# Fitting a minibinder to a tRNA-specific adenosine deaminase

The surface this binder covers is made mostly of loops, where proline, valine and methionine side chains lie among exposed backbone groups, with arginine and phenylalanine on nearby helices. It belongs to the tRNA-specific adenosine deaminase of Vampirovibrio. Every structure and binding outcome here comes from computation, not measurement.

Target sequence: MTSQNPHIPFMQAALAVAEQALPQDVPVGAVLIKKGQIICQAHNRREIDHNPIGHAEILCLEMAGNTLKNWRLSSCTLYVTLEPCPMCLSAILQARIDTLVYGASDPVMGACGSAMNLLPSSGGPKVIQSILETESRAMLKTFFKDRR

Starting binder, 76 residues: GLSEELKARIKYAKELLEDYIYLYGREFMRALQKALYQYFKNKIKSDEFKNMSKEEQENVKNQKAVAKELIDYLDS

The two are predicted to dock like this:
């Protein structure tokens, strides 16, 4: 058996984390990888924690900095199930993340090329999109159905 | 009219927009969508756009269309 995409197992892990936000929060999940190992994970906790900036990405970056005792996360890859918004992309840039991998595009607030593009022309992360996009969108769609 | 793929993308965008209206308010989201619409409208007229691949050009047109549909949704 040959693996076709090394990002898939980590995005699968991010999706599993995302599901834990249900039913209270939008099911977005993130995992942060250093040297091939998951060092932290988080899901949206805006409603759960009453945290207005409780996005999966923000929580993951904070935990990683504390775990690594270093605000520069330049050796890290961040997987997130939904394209980062401007708030989260700004945090990712400040954290010096080397690689950003996301699942579903966000045509409303996605800052990495879907709604707008706030990535620098140089000096930013490598961006890999559409890893398990269908699965990521399906999880979001289930949440939206329940809120009709 | 719009392709079935673009119609599906617009429906998905509207679902996401409802959560963003809750977070940011209707007026902020309208202002953002109007700014994006104008940006892509101008981009279609640019030399950069003329030099894009057909696929990239279609994506820009779709971005403009999504912004327009979201403005209309916000105004309804």
């Amino acid at each position: 058996m040959t693996s076709q995409n090394p990002h898939i197992p980590f995005m699968q892990a991010a999706l599993a984390v995302a599901e834990q936000a249900l039913p209270q929060d939008v099911p977005v999940g993130a995992v942060l990888i250093k040297k091939g190992q998951i060092i932290c994970q988080a899901h949206n906790r805006r409603e759960i924690d009453h945290n207005p900036i409780g996005h999966a990405e923000i929580l993951c970056l904070e935990m990683a900095g504390n775990t690594l005792k270093n605000w520069r996360l330049s050796s890290c890859t961040l997987y997130v199930t939904l394209e980062p918004c401007p708030m989260c992309l700004s945090a990712i840039l400040q954290a010096r993340i080397d690689t950003l991998v996301y699942g579903a595009s966000d045509p409303v607030m996605g800052a990495c090329g879907s709604a707008m593009n706030l990535l620098p022309s140089s000096g930013g992360p490598k961006v890999i999109q559409s890893i398990l996009e269908t699965e990521s969108r399906a999880m979001l769609k289930t949440f939206f159905k329940d809120r009709r | 009219g719009l392709s079935e793929e673009l119609k599906a993308r617009i429906k998905y965008a509207k679902e996401l927009l409802e959560d963003y209206i809750y977070l940011y308010g209707r007026e902020f989201m309208r202002a953002l969508q109007k700014a994006l619409y104008q940006y892509f409208k101008n981009k279609i007229k640019s030399d950069e756009f003329k030099n894009m691949s057909k696929e990239e050009q279609e994506n820009v047109k779709n971005q403009k269309a999504v912004a327009k549909e979201l403005i209309d949704y916000l105004d309804s």

Residues belong to the binder unless marked as the target's. At the start, Y12, A13 and L16 in helix 1 gather around target P107, and Y20 hydrogen-bonds to target D106. Helix 2 covers target M109 and M116, while Q63 in helix 4 hydrogen-bonds to the backbone of target G113 and S114.

Each design is built on and compared with the current lead, the best design so far, which is initially the starting binder.

## E15→R + L23→F + M29→V

Judge the E15→R + L23→F + M29→V design: does predicted binding drop? Yes, it drops sharply.

In helix 1, R15 still lies against target F144 and F23 against target R46. In helix 2, the shorter V29 loses methionine's contact with target M109. That loss may matter, but its effect cannot be separated from the charge reversal at 15 or the added bulk at 23.

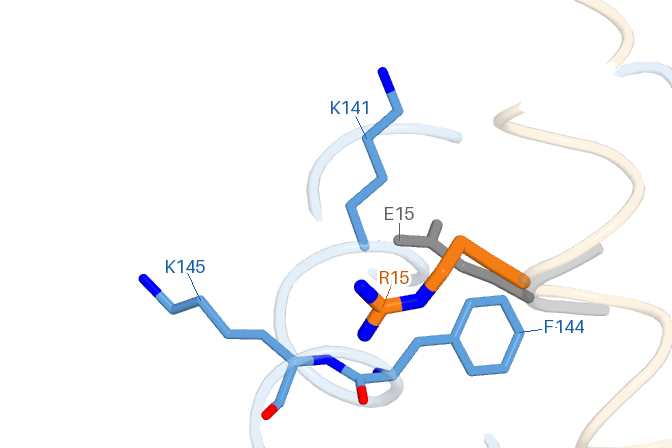
E15→R beside target K141, F144 and K145, with the old side chain gray, the new one orange and target residues blue. Here and below, any dashes link polar atoms that lie close in one sampled model; only those that persist from model to model count as bonds in the text.

## Y22→K

Does Y22→K raise, lower or preserve predicted binding? It roughly preserves it, and the current lead stays.

Y22 in helix 1 hydrogen-bonds to target E47, whereas lysine finds no lasting partner despite its complementary charge. That hydrogen bond appears to contribute little.

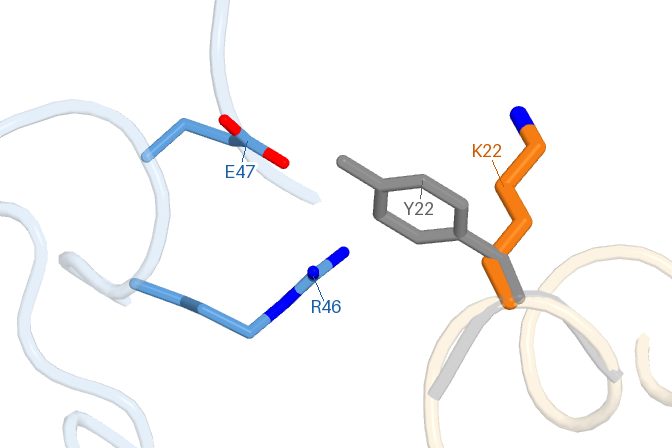
Y22→K near target R46 and E47.

## A13→I + Y22→R + L36→M

Would you expect A13→I + Y22→R + L36→M to weaken or strengthen the binder's grip? It greatly weakens the predicted grip.

In the current lead, A13 sits against target P107, Y22 bonds to target E47, and L36 in helix 2 meets target M116. The new design cannot be placed reliably, so its contacts offer no explanation. Isoleucine crowding the proline is one possibility.

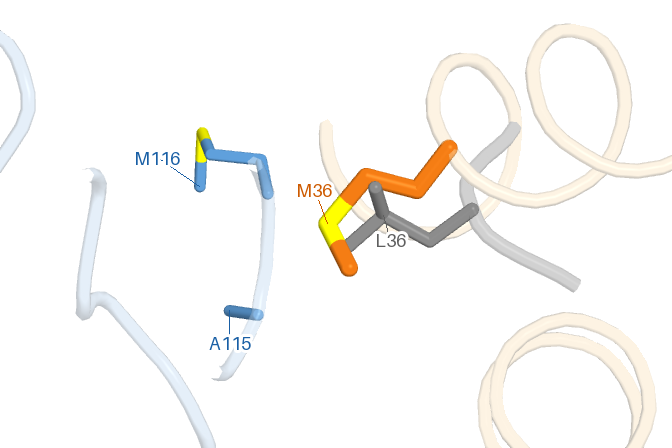
L36→M beside target A115 and M116.

## E15→V + L16→F + L32→V

With E15→V + L16→F + L32→V, does the binder become less sticky? Yes, it is predicted to be less sticky.

F16 reaches target L82 and V108 but gives up target F144. V15 also leaves that phenylalanine and only grazes target R148. In helix 2, L32 covers target M109 and M116, while valine scarcely reaches the former. Y22 and L23 find new partners, and R9 loses its hydrogen bond to target S105. Thinner cover over the methionines could contribute, though no substitution is isolated.

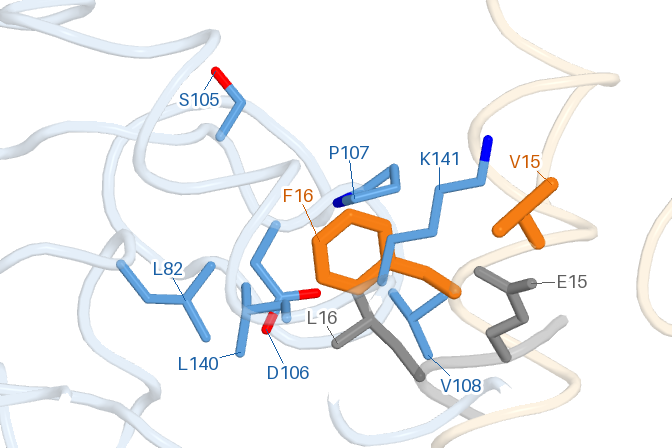
L16→F and E15→V with target L82, D106, P107 and V108.

## Y24→E

Does Y24→E do anything to binding at all? Yes, it strengthens predicted binding, and this design becomes the current lead.

Y24 in helix 1 rests on target M109; glutamate instead forms a salt bridge with target R46. Other contacts shift too. D19 pairs with target R148, L16 meets target V108, and the R9 hydrogen bond moves from target S105 to the backbone of target S114. E15 and L16 leave target F144. The gain may reflect both charge pairing and this broader resettling.

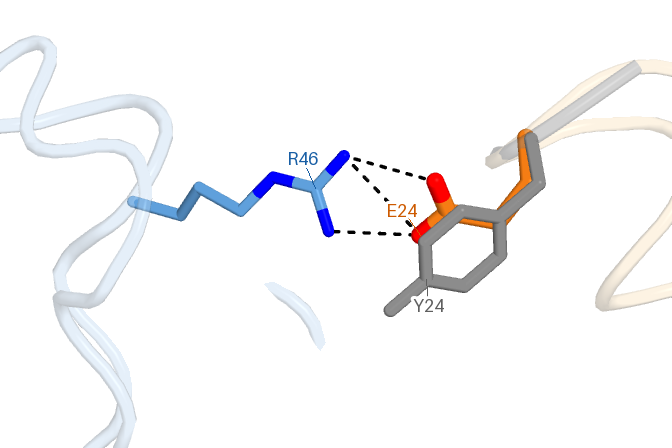
Y24→E beside target R46, with the old binder laid onto the new pose.

## R9→K

Judge R9→K: does predicted binding drop? No, it holds about steady, and the current lead keeps arginine.

R9 in helix 1 donates a hydrogen bond to the backbone of target S114. Lysine retains the charge but makes no persistent contact, suggesting that this bond is dispensable.

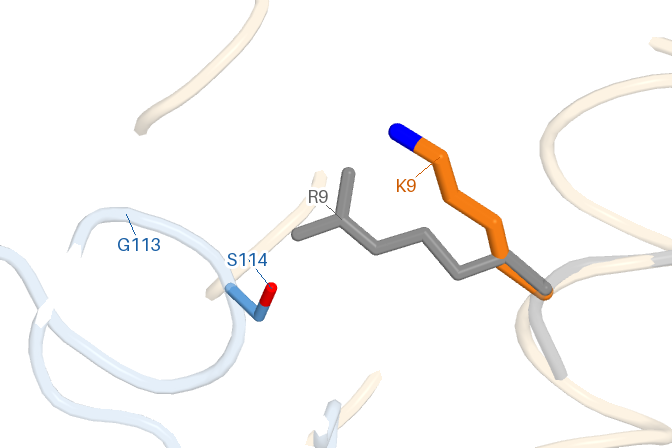
R9→K near target G113 and S114.

## Y22→D + Q33→Y + L36→R

Does Y22→D + Q33→Y + L36→R raise, lower or preserve computed binding? It lowers it.

Y22, now lying against target F144 and R147, gives way to an aspartate paired with target R148. In helix 2, Y33 keeps glutamine's hydrogen bond to the backbone of target V108 and adds packing there. R36 bonds to the same backbone while still touching target M116, which Y39 also reaches. These gains do not explain the decline; lost aromatic packing or the cost of stripping water from new charges might.

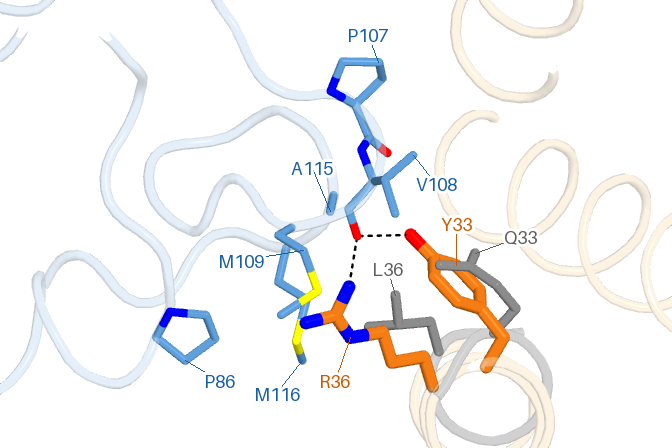
L36→R and Q33→Y with target V108, M109 and M116.

## Y12→A + Y20→G + Q63→R

Could you say whether Y12→A + Y20→G + Q63→R weakens or strengthens the grip? It weakens the modelled grip severely.

No dependable bound arrangement emerges. Alanine removes the ring that covers target P107 and R137 and the hydroxyl that bonds to the backbone of target S105. Glycine removes the side chain lying across target D106, V108 and M109, and tends to destabilize helices. Either loss could be costly, but Q63, which bonds to the target backbone, changes too.

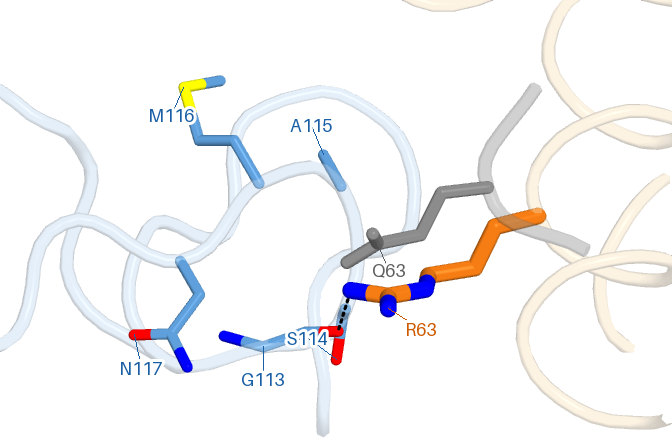
Q63→R near target G113, S114 and A115.

## Y12→H + E24→V + L32→M

With Y12→H + E24→V + L32→M, does the binder become less sticky? Yes, it is predicted to be far less sticky.

Again the binder's placement is too uncertain to read contacts. Histidine may be too short to reproduce tyrosine's bond to target S105, valine cannot form the salt bridge with target R46, and methionine may fit target M109 differently from leucine. The blame cannot be divided.

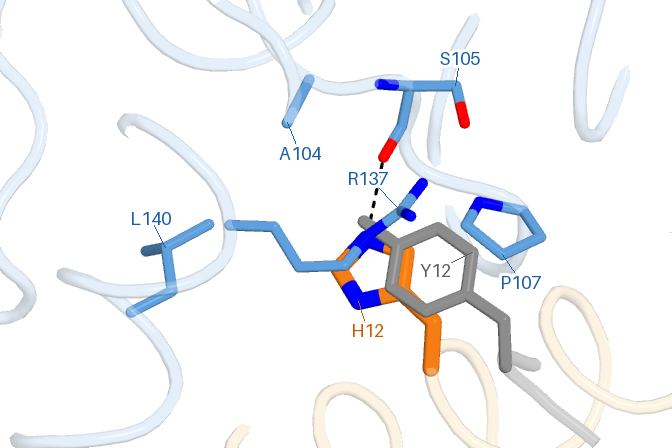
Y12→H near target S105, P107 and R137.

## D19→H

Does D19→H do anything to binding? Yes, it weakens predicted binding.

D19 in helix 1 touches target F144 and forms a salt bridge with target R148. Histidine keeps the phenylalanine contact and adds target V26, but the bridge disappears. Y22 also leaves target F144, and F40 leaves target M116. This lone substitution suggests that a negative charge serves position 19 better than extra packing.

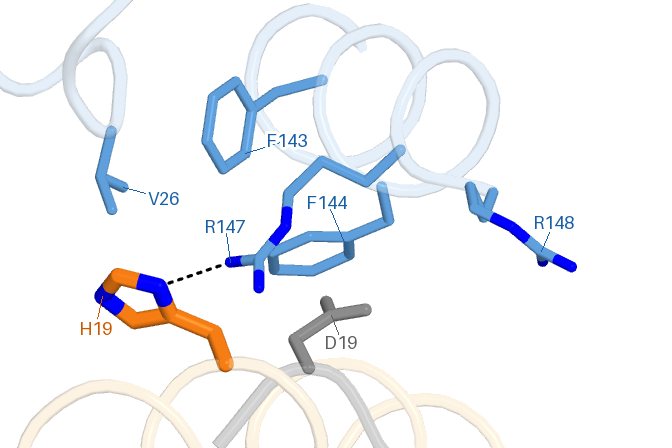
D19→H with target V26, F144 and R148.

## E24→Y + F40→H + Q63→R

Judge E24→Y + F40→H + Q63→R: does predicted binding drop? No, it stays about level, and the current lead stands.

The restored Y24 replaces the salt bridge to target R46 with a hydrogen bond and packing, and both it and M29 touch target M109. In helix 2, H40 trades packing against target A115 and M116 for a bond to the alanine's backbone. R63 keeps the bond to target G113 but not to target S114. The new contacts may offset the lost ones, so glutamate at 24 seems replaceable in this combination.

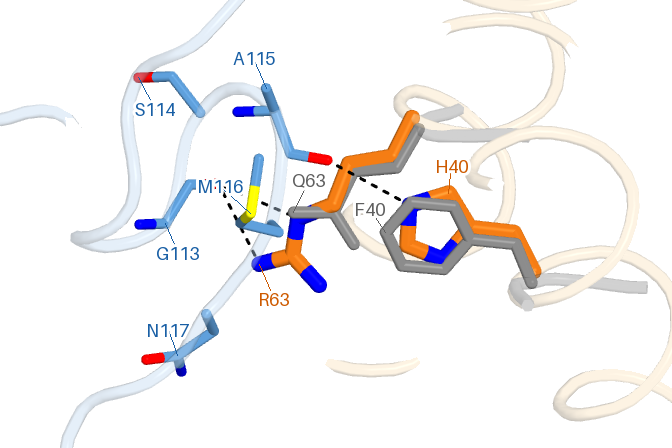
Q63→R and F40→H beside target G113, S114, A115 and M116.

## Q63→R

Does Q63→R alone raise, lower or preserve predicted binding? It essentially preserves it, and glutamine stays.

Arginine retains the backbone hydrogen bond to target G113, loses that to target S114 and leans on target A115. This apparently even trade points to the tyrosine substitutions as the likelier trouble in Y12→A + Y20→G + Q63→R.

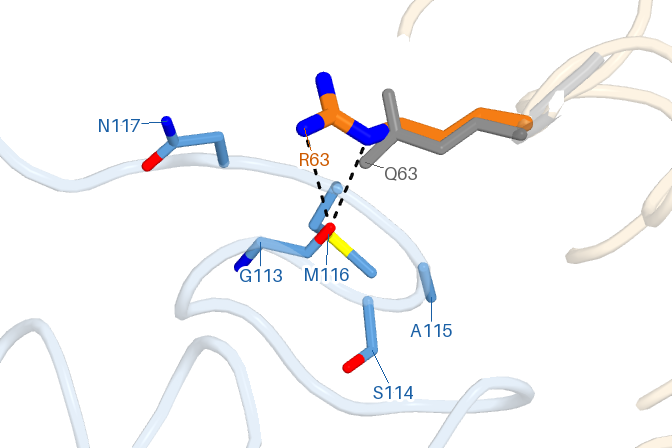
Q63→R beside target G113 through N117.

## L16→M + E18→L + N51→K

Would you expect L16→M + E18→L + N51→K to weaken or strengthen the grip? It greatly strengthens the predicted grip, and all three substitutions join E24 in the current lead.

In helix 1, M16 keeps leucine's contacts with target D106 and V108 and adds target P107, perhaps because its flexible, unbranched chain follows the loop closely. L18 settles against target R148, which glutamate only brushes; arginine's hydrocarbon stem can accommodate nonpolar neighbors. Position 51 in helix 3 has no stable target contact before or after. The helix 1 substitutions are the plausible contributors, but neither is tested alone.

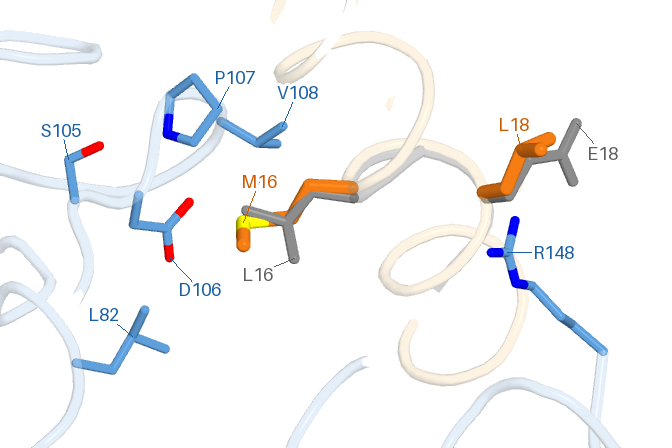
L16→M and E18→L with target D106, P107, V108 and R148.

## L17→V

With L17→V, does the binder become less sticky? No, it is predicted to be about equally sticky, and the current lead keeps leucine.

Both side chains reach target V108 from helix 1, so the smaller hydrophobic residue seems sufficient.

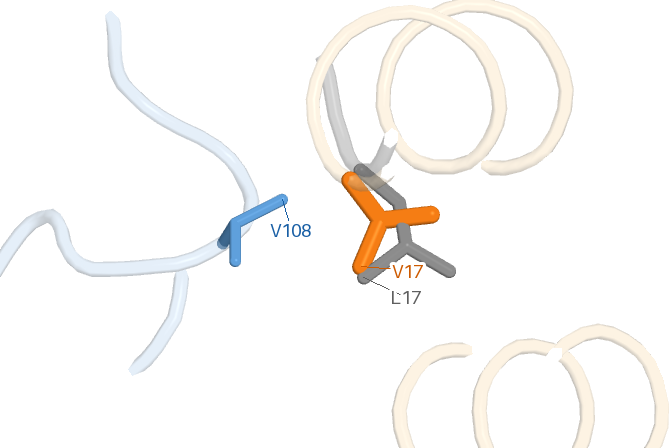
L17→V beside target V108.

## Y12→R + A13→N + L36→V

Does Y12→R + A13→N + L36→V affect binding at all? Yes, it weakens predicted binding greatly.

R12 hardly reaches target P107 and loses tyrosine's contacts with target S105 and R137. N13 still meets the proline, but brings a polar amide to a nonpolar ring. V36 only skims target A115 and M116, where leucine rests on the methionine. In helix 4, N59 and Q63 lose backbone bonds to target G113 and S114, respectively. The fit seems to loosen in several places at once.

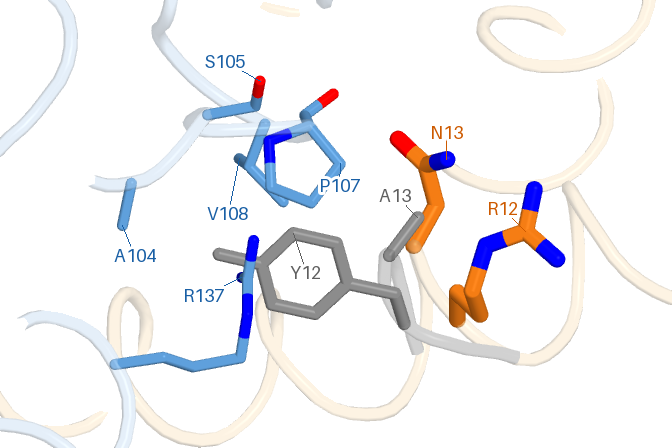
Y12→R and A13→N with target S105, P107 and R137.

## L18→A + E24→D + L36→R

Judge L18→A + E24→D + L36→R: does computed binding drop? Yes, it drops.

Although shorter, A18 still touches target R148 and D24 still pairs with target R46. R36 abandons leucine's partner, target M116, to touch target A115 and bond to its backbone. F40 also leaves that methionine, and R9 and N59 lose their bonds to the target backbone. Both designs containing R36 fare worse, which casts suspicion on it without isolating it.

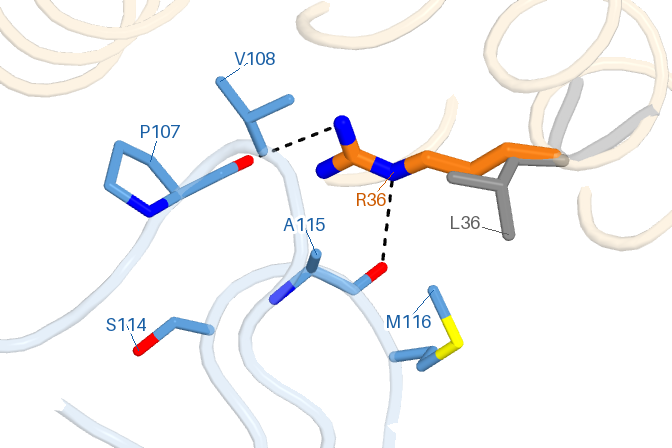
L36→R near target S114, A115 and M116.

## L17→Q + D19→V + V66→S

Does L17→Q + D19→V + V66→S raise, lower or preserve predicted binding? It lowers it steeply.

Q17 stays against target V108 but is polar. V19 touches target F143 and F144 and forfeits the salt bridge to target R148. In helix 4, S66 loses valine's faint contact with target P107. M16 also slips off target D106 and V108, and Y12 no longer lies against target S105. The missing bridge echoes D19→H, though the other substitutions may add to the damage.

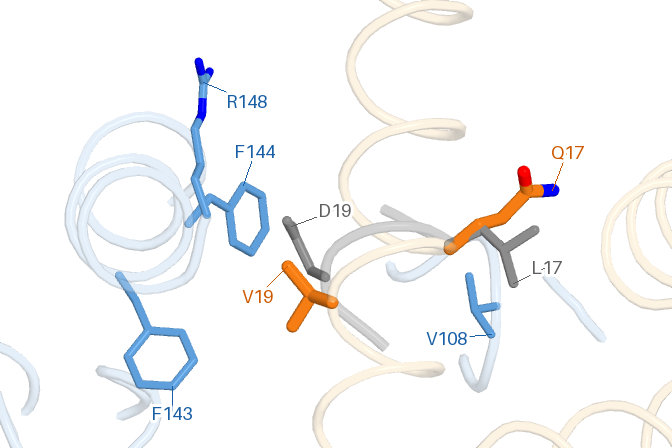
D19→V and L17→Q with target V108, F143, F144 and R148.

## Q63→R alongside M16, L18 and K51

Could you say whether Q63→R weakens or strengthens the grip in this setting? Neither: the predicted grip is essentially unchanged, and glutamine stays.

Both side chains touch target A115 and bond to the backbone of target G113. Arginine drops the bond to target S114, and N59 loses its bond to target G113, suggesting that this part of the interface tolerates some rearrangement.

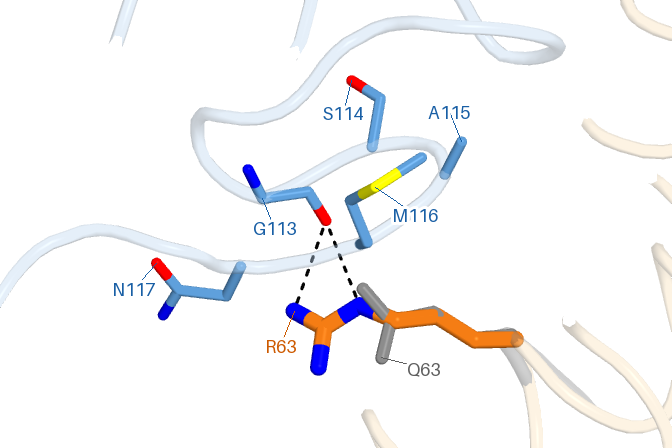
Q63→R with target G113, S114 and A115.

## What this target wants from a binder

The best design overall carries L16→M + E18→L + Y24→E + N51→K. Its interface is modelled with confidence, and its predicted binding is far better than the starting binder's.

Final sequence: GLSEELKARIKYAKEMLLDYIYLEGREFMRALQKALYQYFKNKIKSDEFKKMSKEEQENVKNQKAVAKELIDYLDS

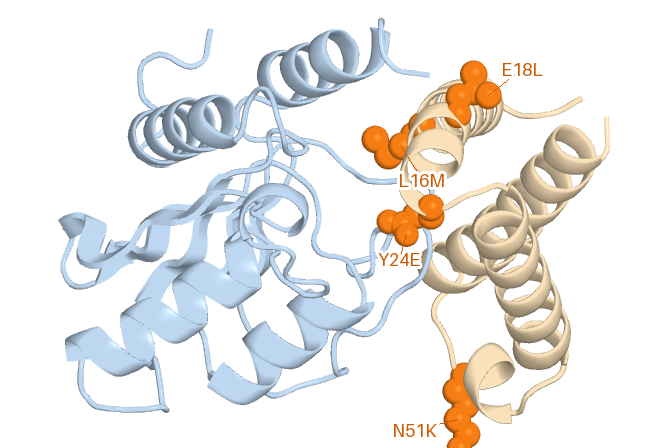
The whole final complex, with the target pale blue, the binder pale orange and side chains that differ from the start as orange spheres.

The predictions favor close, largely nonpolar cover over the target loop from S105 to M109. Helix 1 supplies it through tyrosines at 12 and 20 that both pack and hydrogen-bond, a small alanine at 13, methionine at 16, and leucine or valine at 17. Hydrophobic L32, L36 and F40 extend the cover across target M109 and M116. Most of these preferences are inferred from combined substitutions.

Around the target's arginines, the predictions favor aspartate at 19 for target R148, with leucine at 18 alongside, and glutamate at 24 for target R46, although tyrosine serves at 24 in one combination. Lysine at 9 and arginine at 63 are tolerated without benefit.

The predictions disfavor designs that remove the charge at 19, replace Y12 or Y20, enlarge A13, or put shorter or charged side chains against the target's methionines. Added hydrogen bonds or salt bridges do not by themselves guarantee better predicted binding.